Substitutions in an antibody Fv against a YciI family protein

The target was a YciI family protein from Burkholderiaceae: MEKKYFIFRGIDYAGSKWMREQLLPEHRIYVRKSGAVKMVHGGPLYDEAEEAIGSCLILEADSSADVGKWLSAEPFFHAGLFAITSVDCWGWTYGR

Starting Fv (chains H: and L:, each numbered sequentially; target residues carry no prefix): VH: EVQLVQSGAEVKKPGASVKVSCKASGYTLTIQYMHWVRQAPGQGLEWMGRILIQFDVTNYAQKFQGRVTMTRDTSISTAYMELSRLRSDDTAVYYCARDILSYWGQGTLVTVSS VL: QSVLTQPPSVSEAPRQRVTISCSGSSSNIGKRAVHWYQQLPGKAPKLLIYYNDQRAAGVSDRFSGSKSGTSASLAISGLQSEDEADYYCAAWDVSLGAWVFGGGTKLTVL

Backbone model:
């Protein structure tokens, strides 16, 4: 199958920074794993005070179904860290 | 605003199955869980499991493994919970709830009696 | 018995302050946020406090939450008769892989 790219964006619940910090080690291990979904880019979103308020990940997978399964086990997502989330199919045309 | 409307009350005999529906209305861009929680008469709340609606990924409490099935039909914005091999101690109000148990349906009474 | 421990009931006079405790373990409250729900008689639960101390939309500032170690507390100040309800704490338990609730606390305003 042809590989596709997806953008995940999640915005944390207010007051959840302590939980993001607690889960970060598990998150880092999870996103580095080999499998049906590969994180090709990723990092936190910041507000103007440079506090982490969310995550953005660029994911390579065969289908959105693979992305959904992967997200359901991802430590931040699994723990309910995000108040707002989206996944969009994305065309990587520049910067490859 | 998200609203969750559940199917009506049901009376079942022991050994039967029940399928409760939960229809979501209102606008959301969020990819979140739908949970099912029950409450026996005069008792507390008991989490049964959850489904990641958009991707059909489920996670069930150990107590209900093998008896519960959670599904959805995204074309009509409806989640379902089916509980099989009913016993009298399954008599409860069954709730659907979204996200971190933030929004709740009105509840569905399921009575199991011979 | 419920995984999280709450007193079965508390009572206090109008306009006073009451606290409701919630005791858990390192596998739930020690590692995950605590949430609080109000359930009026015959109604579905309603979210009051999420992530330990954040009030849900439309919830009076008379309600507050806190967490320390493996325990949490809901405080209600300026008690009113409409605060009479059952109150539940909840958290994710990492060992069970499930949401867990307290047994509920019935609040009476005398």
């Amino acid at each position: 199958m042809e590989k596709k790219y997806f953008i995940f964006r999640g915005i944390d619940y207010a007051g959840s920074k302590w939980m993001r910090e607690q889960l970060l080690p598990e998150h880092r291990i999870y996103v580095r794993k080999s499998g049906a979904v590969k994180m090709v880019h990723g990092g936190p979103l910041y507000d103007e005070a440079e506090e982490a308020i969310g995550s953005c990940l660029i994911l390579e997978a065969d289908s959105s179904a693979d992305v959904g399964k992967w997200l359901s086990a991802e430590p931040f997502f699994h723990a309910g860290l995000f108040a707002i989330t989206s996944v969009d199919c994305w065309g990587w045309t520049y910067g490859r | 605003e998200v609203q969750l409307v559940q199917s009506g009350a049901e009376v079942k005999k022991p050994g039967a199955s029940v399928k409760v529906s939960c229809k979501a209305s209102g606008y959301t861009l969020t990819i979140q869980y739908m949970h099912w929680v029950r409450q026996a008469p005069g008792q507390g709340l008991e989490w049964m499991g959850r489904i990641l609606i958009q991707f059909d990924v489920t996670n069930y409490a150990q107590k209900f493994q093998g008896r519960v099935t959670m599904t959805r039909d995204t074309s009509i914005s409806t989640a379902y919970m089916e509980l099989s091999r009913l016993r009298s101690d399954d008599t409860a109000v069954y709730y659907c709830a979204r996200d971190i148990l933030s929004y709740w349906g009105q509840g569905t009474l399921v009575t199991v009696s011979s | 018995q419920s995984v999280l421990t709450q007193p079965p009931s508390v009572s206090e006079a109008p306009r006073q302050r009451v606290t409701i405790s919630c005791s858990g373990s390192s596998s739930n409250i020690g590692k995950r946020a605590v949430h609080w729900y109000q359930q009026l008689p015959g109604k579905a639960p309603k979210l009051l406090i999420y992530y330990n101390d954040q009030r849900a939309a439309g919830v009076s500032d008379r309600f507050s939450g806190s967490k320390s170690g493996t325990s949490a507390s809901l405080a209600i100040s300026g008690l009113q008769s409409e605060d009479e309800a059952d109150y539940y704490c909840a958290a994710w338990d990492v060992s069970l892989g499930a949401w867990v609730f307290g047994g509920g606390t019935k609040l009476t305003v005398l």

All structures and binding effects described here were computed, and none is an experimental finding.

The first design combined H:L29V, H:T30L and H:F55I, and its predicted affinity fell steeply relative to the starting Fv, the initial parent. H:F55 had rested against helix residues S64 and G68, while H:L29 and H:T30 only grazed the strand around T85. The variant had no reliable pose. A flat ring may cover the backbone exposed at a glycine better than a branched side chain does.

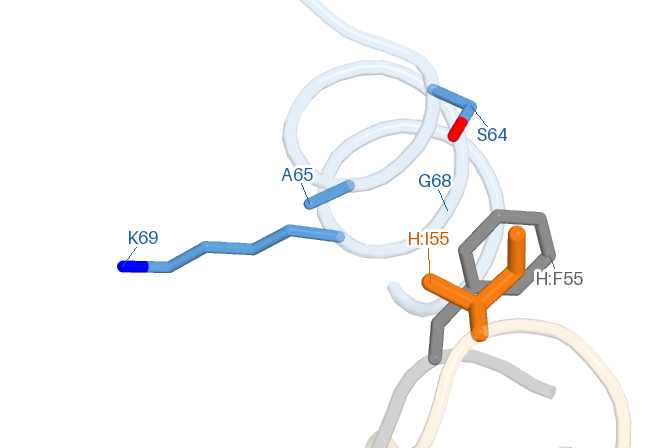
H:F55I near S64 and G68, with the old side chain gray, the new one orange and target residues blue. In every panel, a dashed line is a polar contact in that particular model; the discussion ignores those that don't recur across predictions.

The design with H:T30Y, H:Y33N and L:A33I seemed, in the predictions, to bind far less strongly than the parent. H:Y33 had packed against F77, and L:A33 against W18. No dependable structure emerged, so the lost aromatic contact could not be separated from possible crowding by the enlarged side chains.

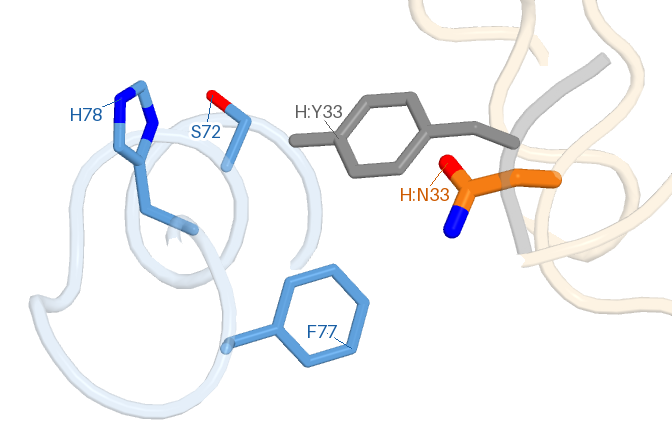
H:Y33N beside S72, F77 and H78.

Relative to the parent, H:L29M, L:R32G and L:Y50W weakened the modelled association. Glycine gave up the contact of L:R32 with A79, and L:W50 lay on M19 where tyrosine had met Y13. H:M29 remained marginal. The pose shifted: H:T30 gained hydrogen bonds to T85 and H:L52 traded S72 for G68, but the bonds from H:Q32 to the A83 backbone and from H:R50 to H78 disappeared.

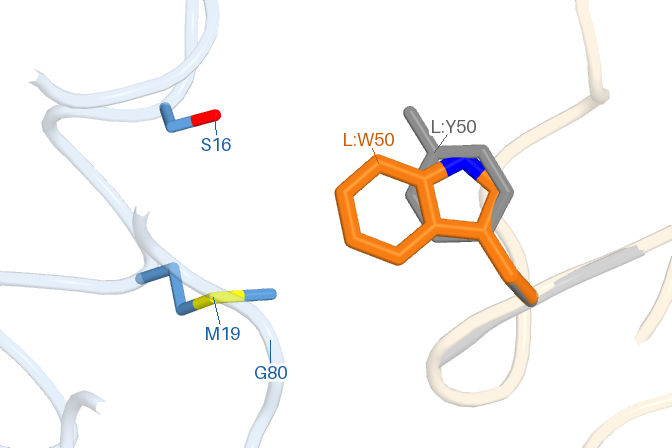
L:Y50W with S16, M19 and G80, the old binder superimposed on the new pose.

With H:R50Q, H:F55L and L:Y51S included together, the binder was expected to underperform the parent badly. The original residues had hydrogen-bonded to H78 (H:R50), covered S64 and G68 (H:F55), and lain against Y13, S16 and M19 while bonding to the G80 backbone (L:Y51). With separate patches altered and no trustworthy pose, no single substitution could be blamed.

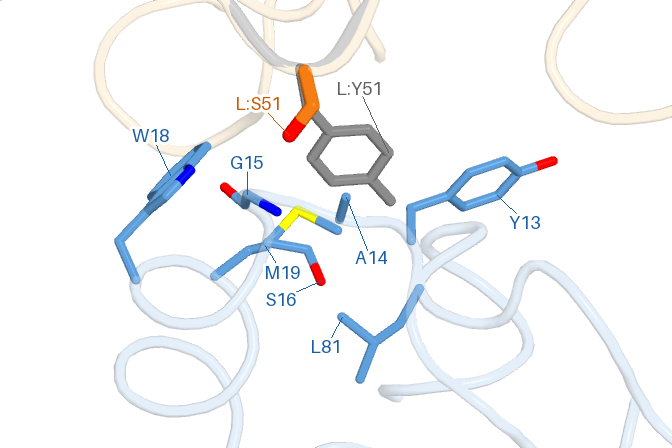
L:Y51S near Y13, S16 and M19, the variant superimposed on the parent's pose.

Our model estimated that H:L52F with L:Y51I greatly diminished binding. H:L52 had fitted against S72 and F77, where phenylalanine may have been too bulky, and L:I51 had no hydroxyl to offer G80. Both explanations remained tentative because the variant could not be placed with confidence.

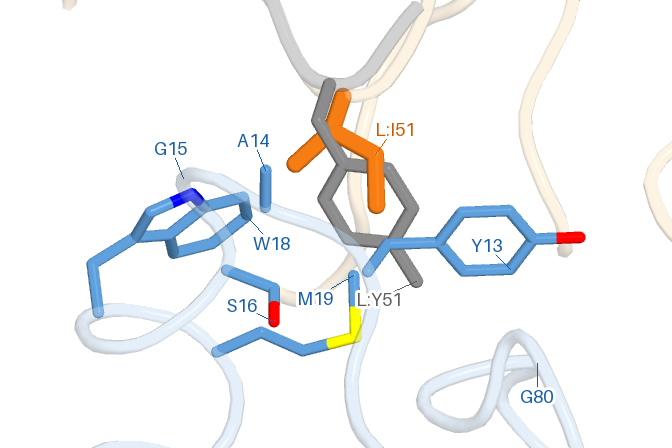
L:Y51I among Y13, S16, M19 and G80.

For the design with H:I31P and L:Y50I, computed affinity dropped far below the parent's. H:I31 had packed against F77, S86 and V87 and made a backbone hydrogen bond to T85. Proline lacks an amide hydrogen and restricts the backbone, which could disrupt such pairing with a strand. The ring of L:Y50 was also removed from Y13, and no clear pose resulted.

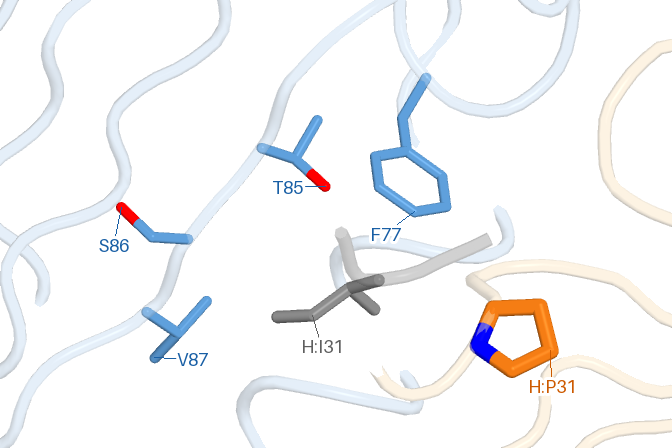
H:I31P with F77, T85, S86 and V87, the variant superimposed on the parent's pose.

It appeared from the modelling that the design with H:F55T and H:S102T bound much less strongly than the parent. Its placement was uncertain. Since H:S102 had only brushed Y13, the likelier cause was removal of the H:F55 ring from S64 and G68.

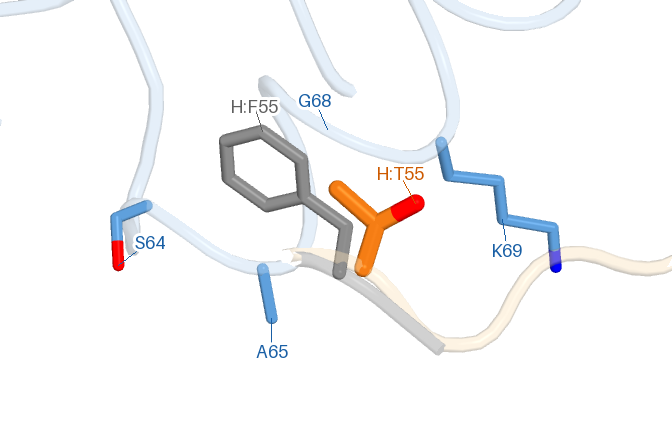
H:F55T near S64 and G68, the variant superimposed on the parent's pose.

Compared with the parent, H:I31V and H:Y33L sharply weakened the predicted association. Both original residues had touched F77, and both replacements were hydrophobic but smaller. Although no reliable structure was obtained, the result suggested that this patch depended on size and shape as well as hydrophobicity.

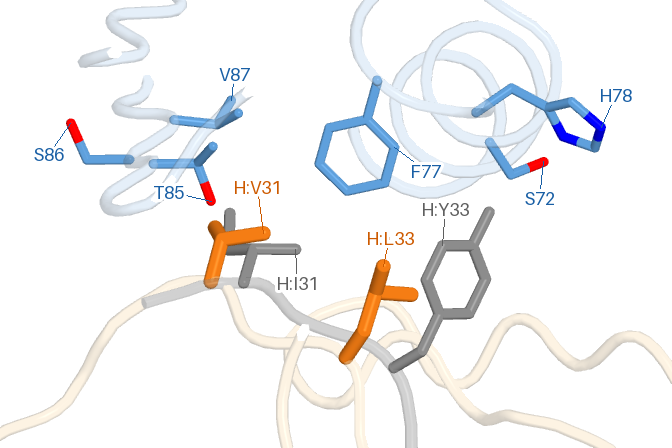
H:I31V and H:Y33L around F77, H78 and V87.

With H:L29E and H:L52D present, the binder was predicted to trail the parent. H:L29 had scarcely reached T85, whereas H:L52 had leaned on S72 and F77. Burying a carboxylate beside a phenyl ring would probably be costly, though the new contacts could not be established.

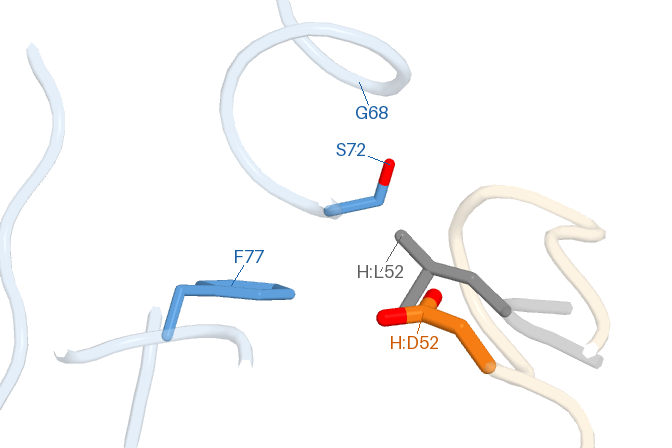
H:L52D beside G68, S72 and F77.

By the model's estimate, H:I31Y with L:Y50R severely reduced binding. Tyrosine may have overfilled the space by F77 and V87, and arginine may have replaced the ring against Y13 poorly. The pose was again unresolved, and the starting Fv remained the parent.

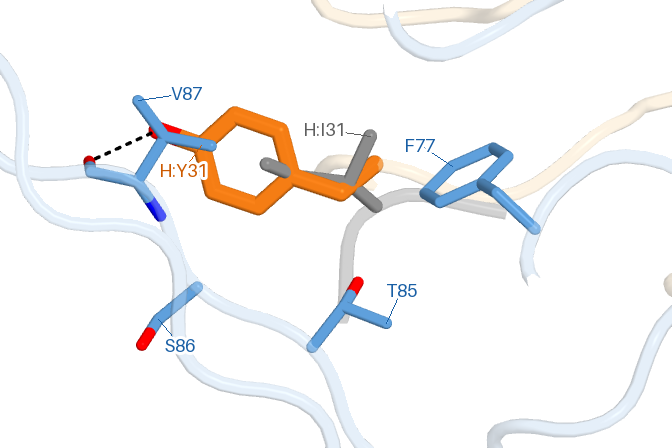
H:I31Y with F77, T85, S86 and V87.

For the design with H:T30S, H:D56G and H:V57I, predicted affinity rose relative to the parent. H:S30 hydrogen-bonded to the T85 backbone, where threonine had made only glancing contact. H:I57 kept valine's contacts with K69 and S72 and, being a carbon larger, also reached G68. Neither H:D56 nor H:G56 steadily touched the target, and H:R50 lost its bond to H78. The individual contributions were not isolated, and all three substitutions passed into the new parent.

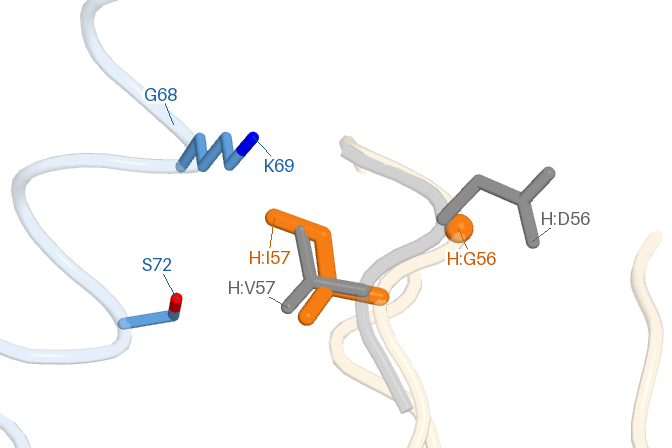
H:V57I and H:D56G near G68, K69 and S72.

The design with L:Y51S alone seemed, by prediction, to bind more strongly than this parent. Serine gave up tyrosine's packing against Y13, S16 and M19 and its bond to G80, and instead hydrogen-bonded to the A14 backbone. L:R32 gained contact with A79, while L:A33 left W18. A small polar side chain may have let the target loop settle closer. The substitution was carried forward, and its earlier poor showing probably reflected the accompanying H:R50Q and H:F55L, although the parent had also differed.

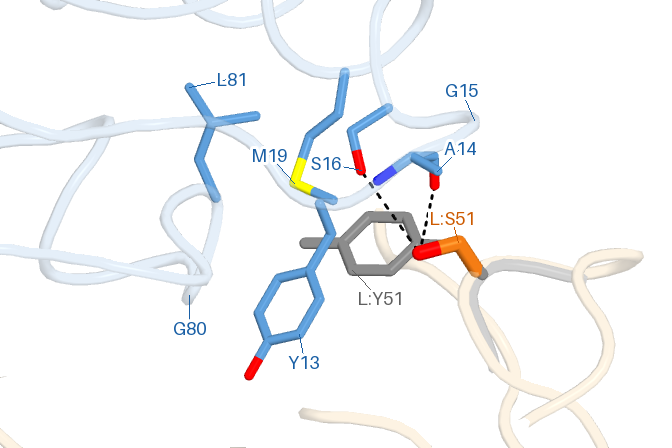
L:Y51S beside Y13, A14, G15, S16 and G80.

Relative to the updated parent, H:S30A, H:Q32L and L:R32S greatly weakened the computed association. The heavy-chain substitutions removed polar groups that had bonded to T85 and the A83 backbone, and L:R32S shortened a side chain that had reached A79. No credible pose remained. Loss of the bonds along the strand was a plausible cause, and the parent was retained.

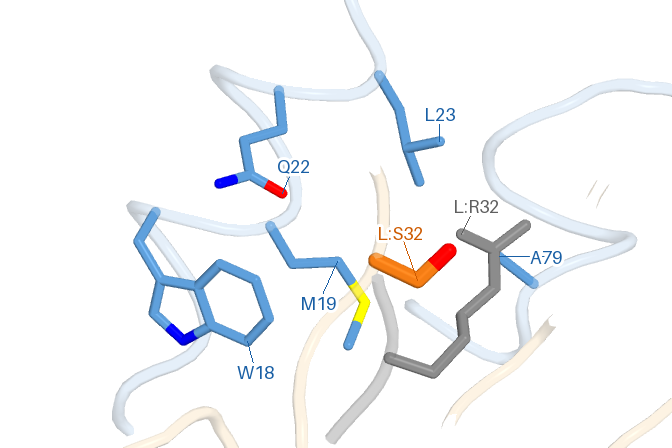
L:R32S near M19, L23 and A79.

With H:F55Y and L:R32I included, the binder was expected to outbind the parent. H:Y55 kept a ring on G68, though no longer on S64. L:I32 exchanged A79 for M19 and L23, nonpolar helix residues well suited to an aliphatic side chain. L:K31 also gained L23, and H:R50 hydrogen-bonded to the side chain and backbone of H78. Either substitution could have supplied the gain, and both entered the parent.

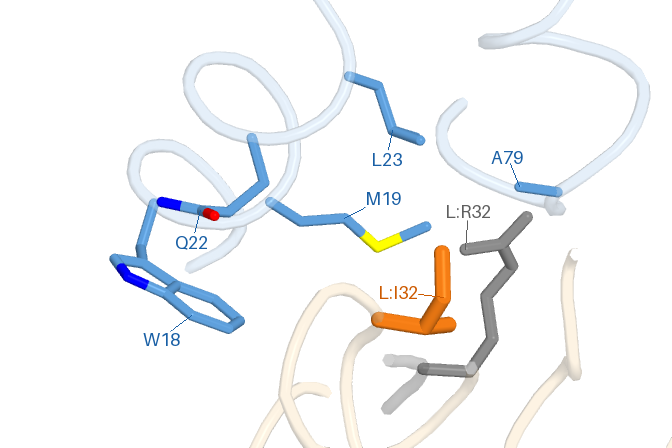
L:R32I near M19, L23 and A79.

Our model estimated that the reversion L:S51Y diminished binding. In this parent, serine touched G15 and hydrogen-bonded to S16 and the A14 backbone. Tyrosine spread across Y13, G15, S16 and M19 and recovered its bond to G80. H:Q32 regained its bond to A83, but H:S30 lost a bond to T85 and L:K31 lost L23. The broader local contact apparently came at the expense of fit elsewhere, and serine stayed.

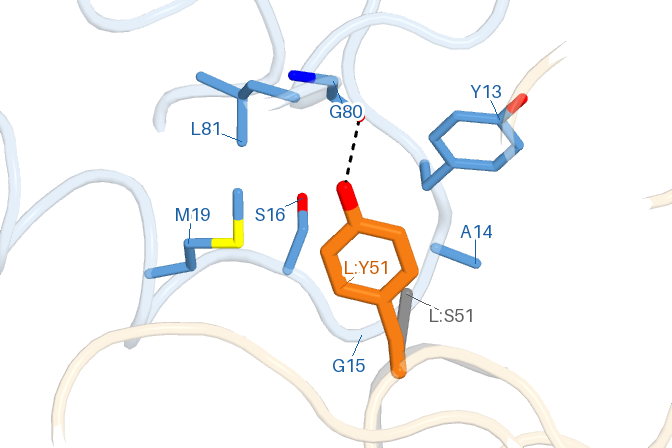
L:S51Y among Y13, G15, S16, M19 and G80.

The best design carried H:T30S, H:F55Y, H:D56G, H:V57I, L:R32I and L:Y51S, and was predicted to bind far better than the starting Fv, with a confidently modelled interface: VH: EVQLVQSGAEVKKPGASVKVSCKASGYTLSIQYMHWVRQAPGQGLEWMGRILIQYGITNYAQKFQGRVTMTRDTSISTAYMELSRLRSDDTAVYYCARDILSYWGQGTLVTVSS VL: QSVLTQPPSVSEAPRQRVTISCSGSSSNIGKIAVHWYQQLPGKAPKLLIYSNDQRAAGVSDRFSGSKSGTSASLAISGLQSEDEADYYCAAWDVSLGAWVFGGGTKLTVL

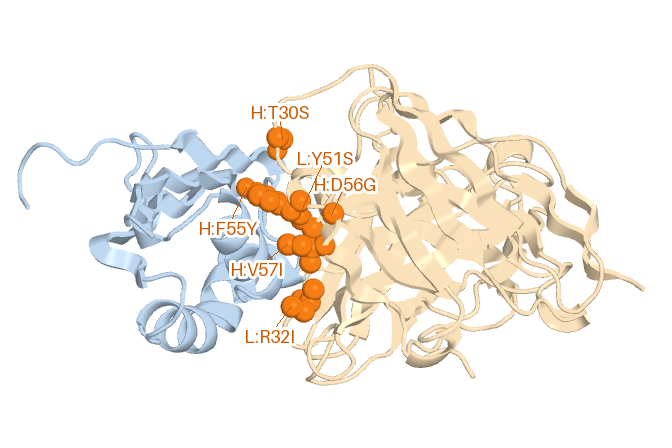
The final complex, with the target pale blue, the binder pale orange and side chains that differ from the start as orange spheres.

Overall, the predictions favored a close-fitting group of H:I31, H:Y33 and H:L52 around F77. Beside it, they favored a small hydroxyl side chain at H:30 for T85, an aromatic ring at H:55 over G68, and isoleucine at H:57 along the same helix, with H:R50 bonding to H78. On the light chain, they favored keeping L:Y50 against Y13 and placing an aliphatic residue at L:32 against M19 and L23. Serine over tyrosine at L:51, facing the loop from A14 to S16, was the only preference tested in isolation.

The combined substitutions argued against resizing the residues around F77, introducing proline or charge there, removing the ring at H:55, and stripping the polar groups that faced the strand from A83 to T85.